Q: A phenylalanine on a helix lies amid the site of interest on otaY, a probable cyclase from Aspergillus niger. The target's sequence is: MDLKSRAETFLTTIVNRRETASIEHYLHPDAQFKHNDLPSMSTAELLAFWPQVLDESPDFRVQILATIAEGLRVWVYSRVEGRLGKGVMDDVHMLEFDGNGLLIRSRGIQREVVEEMEK

The starting design, a 69-residue minibinder, is: SPGVDYFDLRYLAFMYIVRNPGASDDEFFDAVYAIVREAVDDRDEAEEIARYIADVTLFHLRRMARERQ

Backbone model:
């Protein structure tokens, strides 16, 4: 199973393609999703929350910059734009899959890109 | 106020209400206000933000509940 491609497809599907109906097919029912320092979401919580995120962020886009896979874990470095309340962001997500290709855990760090003036 | 992260506030409010589904609208507003006050020192500003966050969070949850019927 090509978990690198699966991770990239998951991210672009839920953000760029805005396909909330297909999110469930990627997720283990007992999965946990950690974002920055916020409390972890369960699969059920993520499925209920994500459509709200999309509705509030019509310009939300992700551009995958690099992906590294090792065993059942995939690290995805991406550039994020248009998330409500934020400018351009750098994002790193570790996506961990079970043996059947379902996402069982994610940990993401996302920070706004701070532009520095150079002379 | 500088540094208010709207996404984080929406995330935290959402987590509260889905984990406390028996909360009244007033109890939910009080919880959201407490969350906002951690990031916003001015009480009037915090109340305005909390009202907005609570209202938007409930709007989406109630709309989603109707769509599943």

How do they meet?

A: All the structures and binding outcomes here are computational estimates, and none has been measured. That phenylalanine, the target's F49, touches F7, Y11 and F14 on the binder's first helix. This helix also runs along the target's loop from L38 to M41 and pairs its R10 and R19 with target E56 and E45, respectively. The binder's third helix lies against target A48, Q52, D55 and E56.

Q: True or false: D8->F makes the design a weaker binder.

A: True, it is predicted to be weaker. Either side chain at this first-helix position touches target L38, but with the ring present, binder R10 loses its hydrogen bond to target Q52, and binder Y6 and F7 part from target L84 and V53. The bulk may shift the helix. The starting design remains the baseline, the best so far, on which the next variant is built.

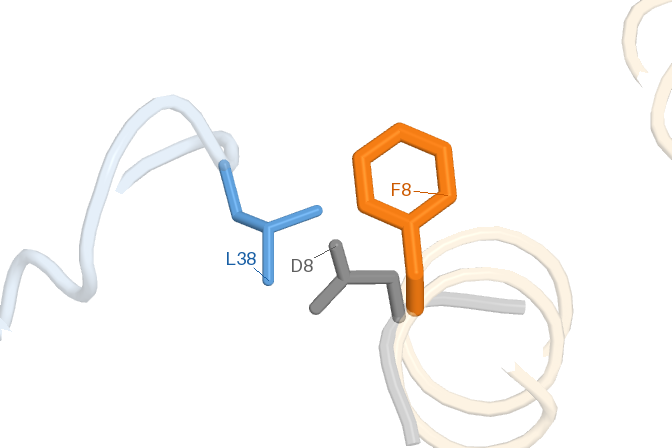
D8->F beside target L38, with the old side chain in gray, the new one in orange and the target in blue. Each close-up shows one of several predicted models, with close polar atoms joined by dashes; some don't hold up in repeat predictions, and the text doesn't count them.

Q: After M64->Q, does the binder attach better than before?

A: Yes, it is predicted to attach better. On the third helix, methionine rests against target A48, whereas glutamine hydrogen-bonds to that residue's backbone. An amide of similar reach seems to suit this spot, even though binder H60 loses touch with target D55. Q64 joins the baseline.

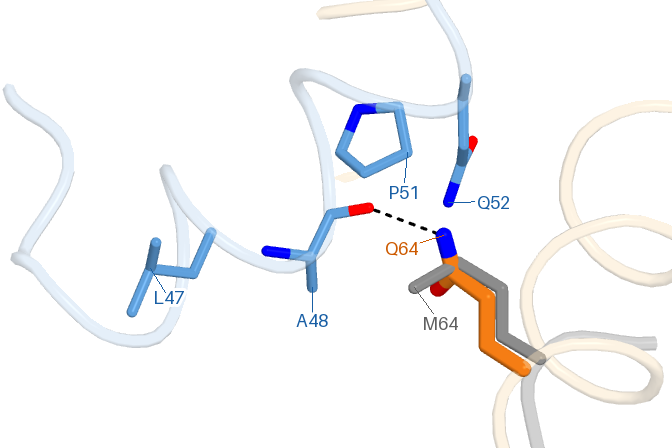
M64->Q with target L47, A48, P51 and Q52.

Q: How does the R10->F variant fare against that baseline?

A: It fares far worse in the prediction. From the first helix, arginine forms a salt bridge with target E56 and a hydrogen bond with target Q52. Phenylalanine can supply neither, which may be why the binder can no longer be placed reliably on the target.

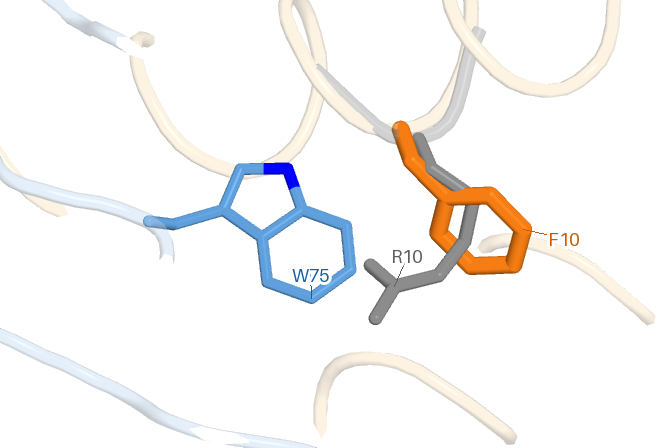
R10->F near target W75, with the old binder laid onto the new pose.

Q: True or false: D8->N together with R10->F weakens binding.

A: True, predicted binding is far weaker. No dependable arrangement emerges, so whether asparagine keeps the aspartate's contact with target L38 is unknown. R10->F is already very costly alone, and all this shows of D8->N is that it offers no rescue.

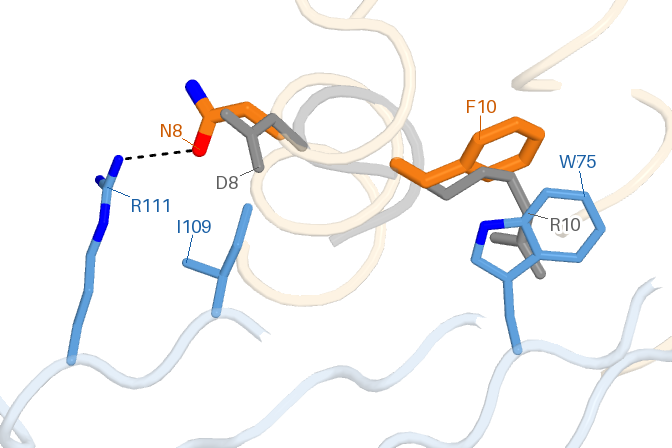
D8->N and R10->F with target W75, I109 and R111, the old binder overlaid on the new pose.

Q: With V56->Y and H60->T, does the binder attach better?

A: No, it is expected to attach less well. Both sit on the third helix. Valine only grazes target E56, while tyrosine meets target Q52 and hydrogen-bonds to target D55. Threonine keeps histidine's contact with Q52 but lacks its hydrogen bond to E56. The hydrogen bonds from binder Y6 to target E56 and binder R10 to target Q52 also disappear. These losses may outweigh the gains, but neither change can be blamed separately.

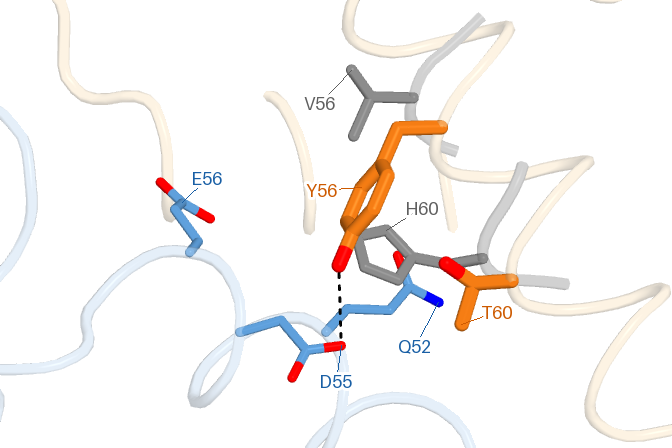
V56->Y and H60->T with target Q52, D55 and E56.

Q: How does a variant with R10->F and Q64->M compare with the baseline?

A: It is computed to fare far worse, with no trustworthy docked position. It removes both the arginine that holds target Q52 and E56 and the glutamine that bonds to target A48. F10 thus does poorly with either methionine or glutamine at binder position 64.

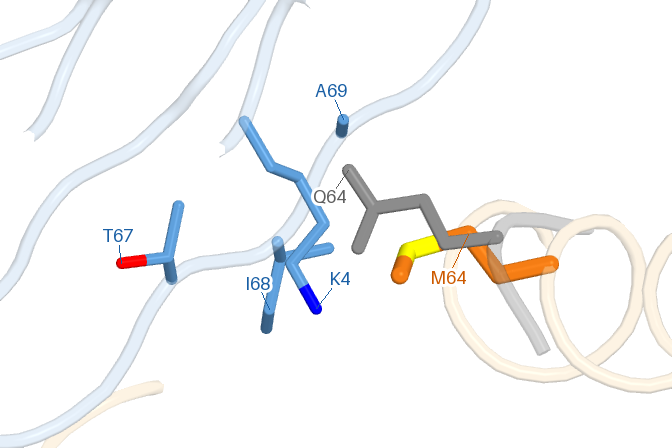
Q64->M with target K4, T67, I68 and A69, the old binder overlaid on the new pose.

Q: True or false: V18->N makes a weaker binder.

A: False; predicted binding barely shifts. This first-helix valine leans on target E45, and asparagine hydrogen-bonds to it instead. Binder F7 picks up target W50, while binder H60 sits less snugly against target E56. The position seems to accept either chemistry, and the baseline keeps V18.

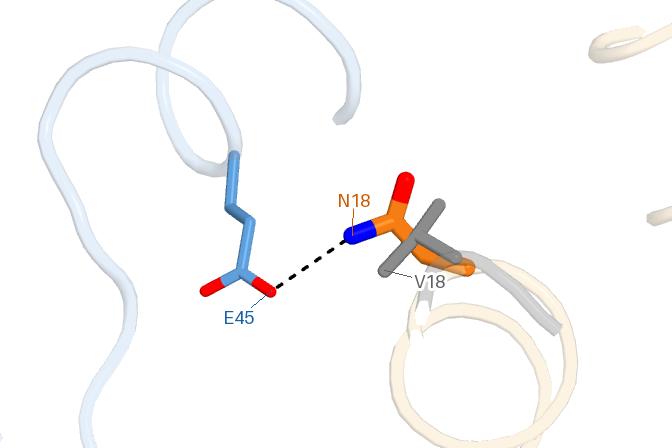
V18->N beside target E45.

Q: Does Y11->M help the binder attach?

A: No, it attaches less well in the model. Midway along the first helix, tyrosine nestles among target L38, P39, M41 and F49 and hydrogen-bonds to the backbone of P39. Methionine keeps the other contacts but loses P39 entirely, and a new hydrogen bond from binder D8 to target H35 apparently does not compensate. The likely lesson is that this spot suits a ring with a polar tip.

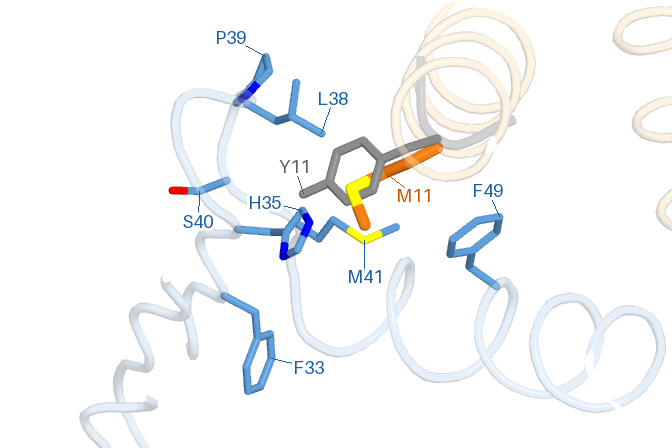
Y11->M among target residues including L38, P39, M41 and F49.

Q: How does the L12->Y variant fare?

A: Far worse than the baseline, by prediction. Both side chains reach from the first helix to target L38 and P39, so the local contacts do not explain it. Farther off, binder H60 loses its hold on target E56, hydrogen bond included, and binder R10 fits less closely against E56. The larger ring may tilt the binder.

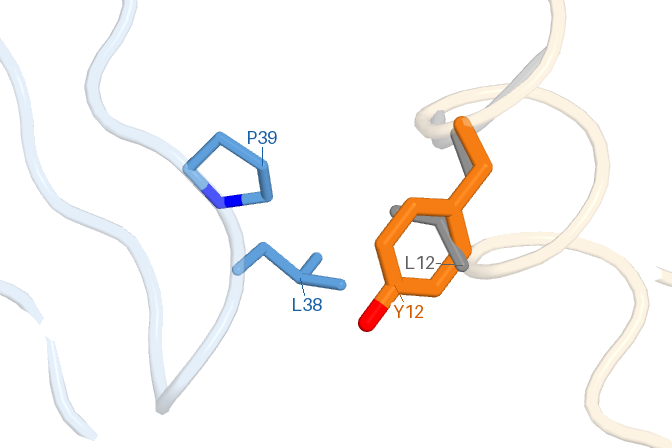
L12->Y beside target L38 and P39.

Q: True or false: Q64->F weakens the binder.

A: True, it is predicted to be much weaker. Phenylalanine cannot reproduce glutamine's hydrogen bond to the backbone of target A48, and the binder's placement becomes uncertain. Methionine lacks that bond too, yet still docks, so the ring's rigid bulk is probably part of the trouble.

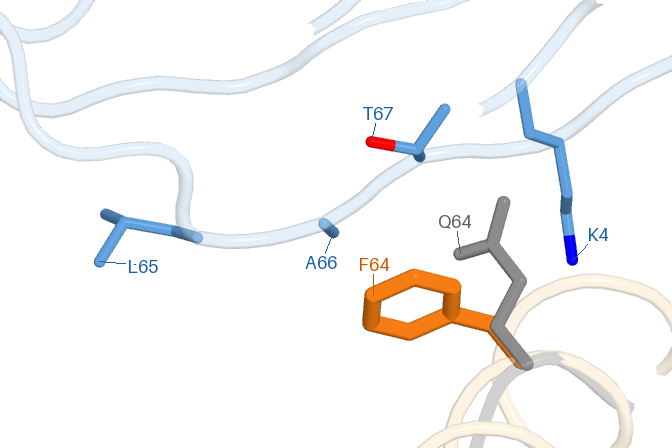
Q64->F with target K4, L65, A66 and T67, the old binder overlaid on the new pose.

Q: After M15->L and A39->S, does the binder attach better?

A: Yes, the prediction is that it does. On the first helix, leucine touches target P39, M41 and E45, just as methionine does. Binder position 39, on the second helix, has no lasting contact with the target either way. The less flexible leucine might settle into place more readily, but the contacts do not explain the gain, and neither change is tested alone. Both enter the baseline, alongside Q64.

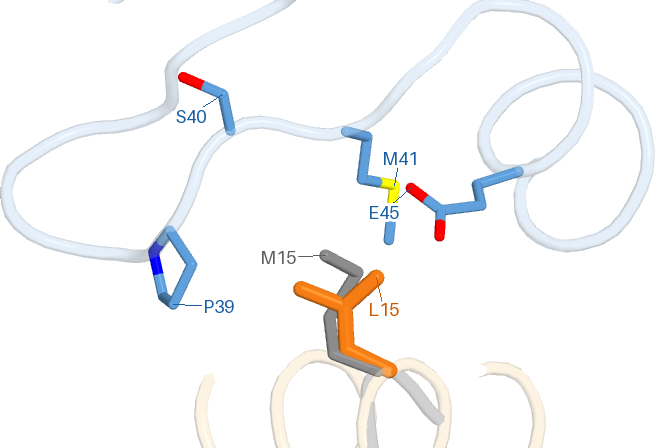
M15->L with target P39, S40, M41 and E45.

Q: How does E47->R fare against this baseline?

A: About equally, as modelled. Neither side chain at this third-helix position steadily engages the target, which may be why reversing the charge matters little. Contacts shuffle elsewhere, and the salt bridges from binder D5 to target K86 and binder R63 to target D55 drop out, suggesting that they are dispensable. The baseline keeps E47.

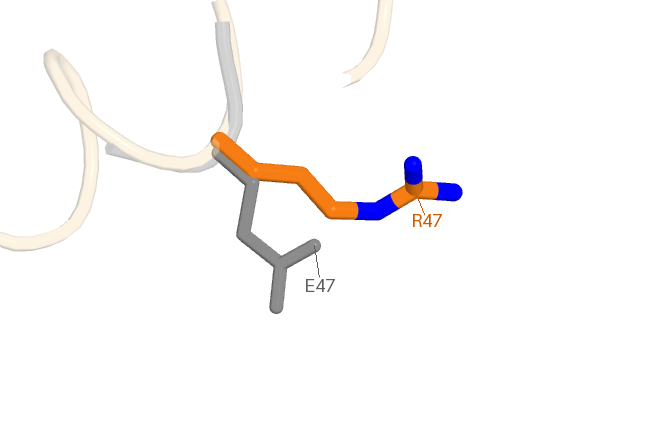
E47->R, with no target residue near enough to be drawn.

Q: True or false: R10->Q gives a weaker binder.

A: True, it is computed to be far weaker, with no reliable binding arrangement. In this baseline, arginine lies against target F49 as well as bonding to target Q52 and E56. Glutamine can form hydrogen bonds but is shorter and neutral, so polarity alone seems insufficient. Charge, reach or both probably matter.

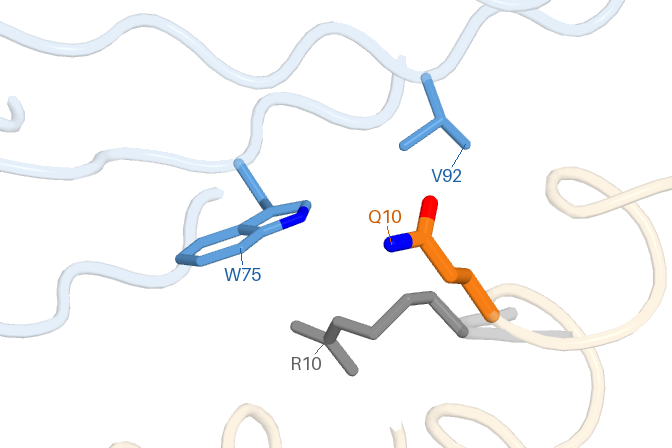
R10->Q with target W75 and V92, the old binder overlaid on the new pose.

Q: Does pairing R10->F with V56->I improve attachment?

A: No, predicted attachment is far poorer, and the binder's position is again unresolved. Binder V56 only brushes target E56, and the slightly larger isoleucine cannot replace arginine's salt bridge to it. What V56->I would do alone remains unknown.

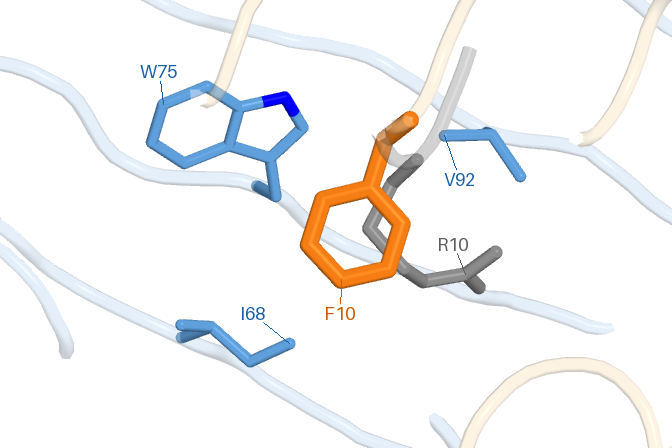
R10->F with target I68, W75 and V92, the old binder overlaid on the new pose.

Q: How does the D8->L variant compare with the baseline?

A: It is predicted to fare worse. Leucine touches target L38 as aspartate does, but binder L12 loses its own contact there. As with phenylalanine at this position, binder Y6 leaves target L84 and binder R10 loses its hydrogen bond to target Q52. A large hydrophobic side chain seems to crowd this spot.

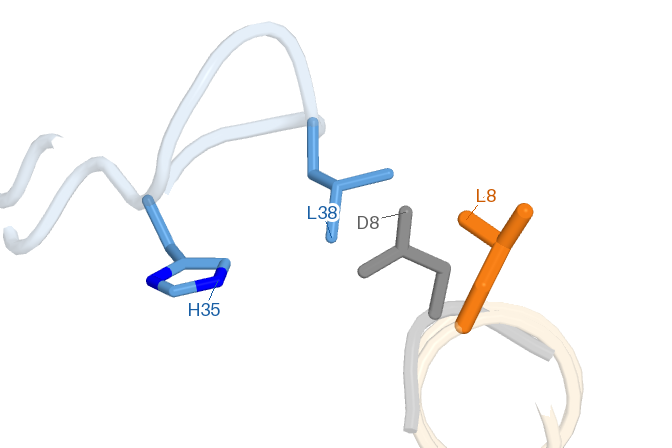
D8->L beside target H35 and L38.

Q: True or false: D8->A weakens binding.

A: False, predicted binding is slightly stronger. Alanine retains the contact with target L38, while binder R10 trades its contact with target F49 for one with target L84. Set beside phenylalanine and leucine, this suggests that a methyl group meets L38 without crowding its neighbours. A8 joins the baseline.

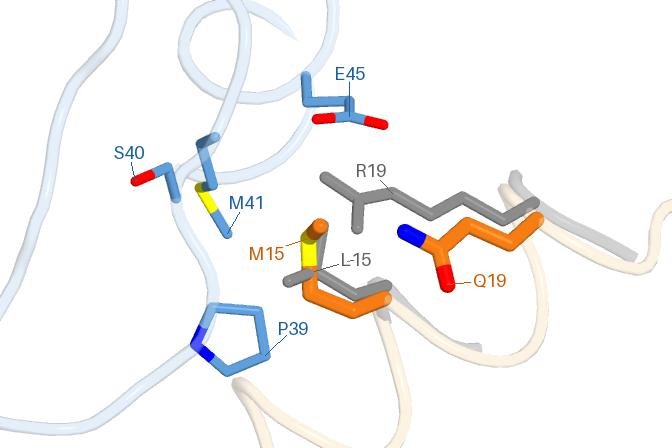
D8->A beside target H35 and L38.

Q: Going back to the baseline that still has D8, does the binder attach better after L15->M and R19->Q?

A: No, it is expected to attach far less well. On the first helix, methionine keeps leucine's contacts with target M41 and E45 but loses P39. Glutamine has no steady partner, whereas arginine forms a salt bridge with target E45 and hydrogen-bonds to the backbone of target S40. Losing that anchor is a plausible cause, though the changes are not separated. Neither is kept.

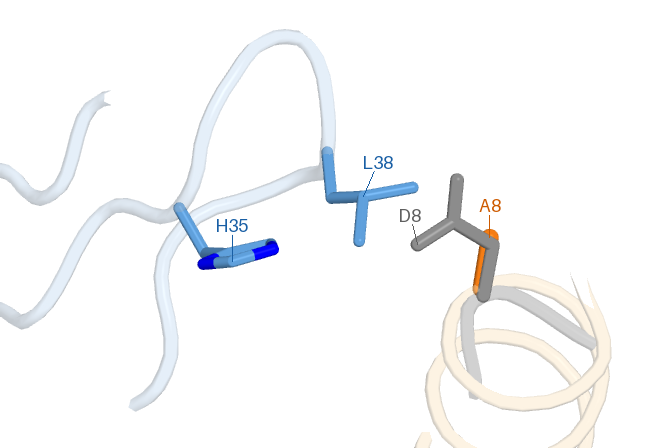
A close-up of a first-helix change beside neighbouring target residues.

Q: Which design ranks best overall?

A: The one carrying D8->A, M15->L, A39->S and M64->Q. It has a confidently modelled interface and is predicted to bind far better than the start: SPGVDYFALRYLAFLYIVRNPGASDDEFFDAVYAIVRESVDDRDEAEEIARYIADVTLFHLRRQARERQ

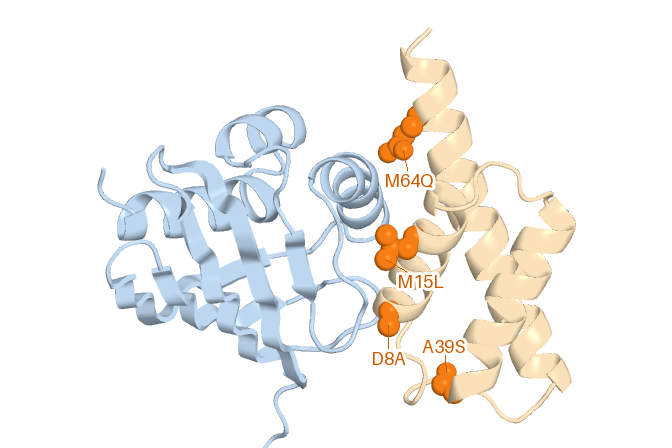
The final complex, with the target pale blue, the binder pale orange and the side chains that differ from the start as orange spheres.

Q: What does this target want from a binder?

A: The predictions favor a hydrophobic face of binder F7, Y11, L12, F14 and L15 over target L38, P39, M41 and F49, with Y11 also bonding to the backbone of P39. Around it they favor arginines: most clearly binder R10, for target Q52 and E56, and probably R19, for target S40 and E45. On the third helix, they favor binder Q64, which finally hydrogen-bonds to target A48 and Q52, and probably H60, which bonds to target E56. They favor keeping binder position 8 small, and they disfavor tyrosine at 12, phenylalanine at 64, methionine at 11 and either neutral replacement for R10.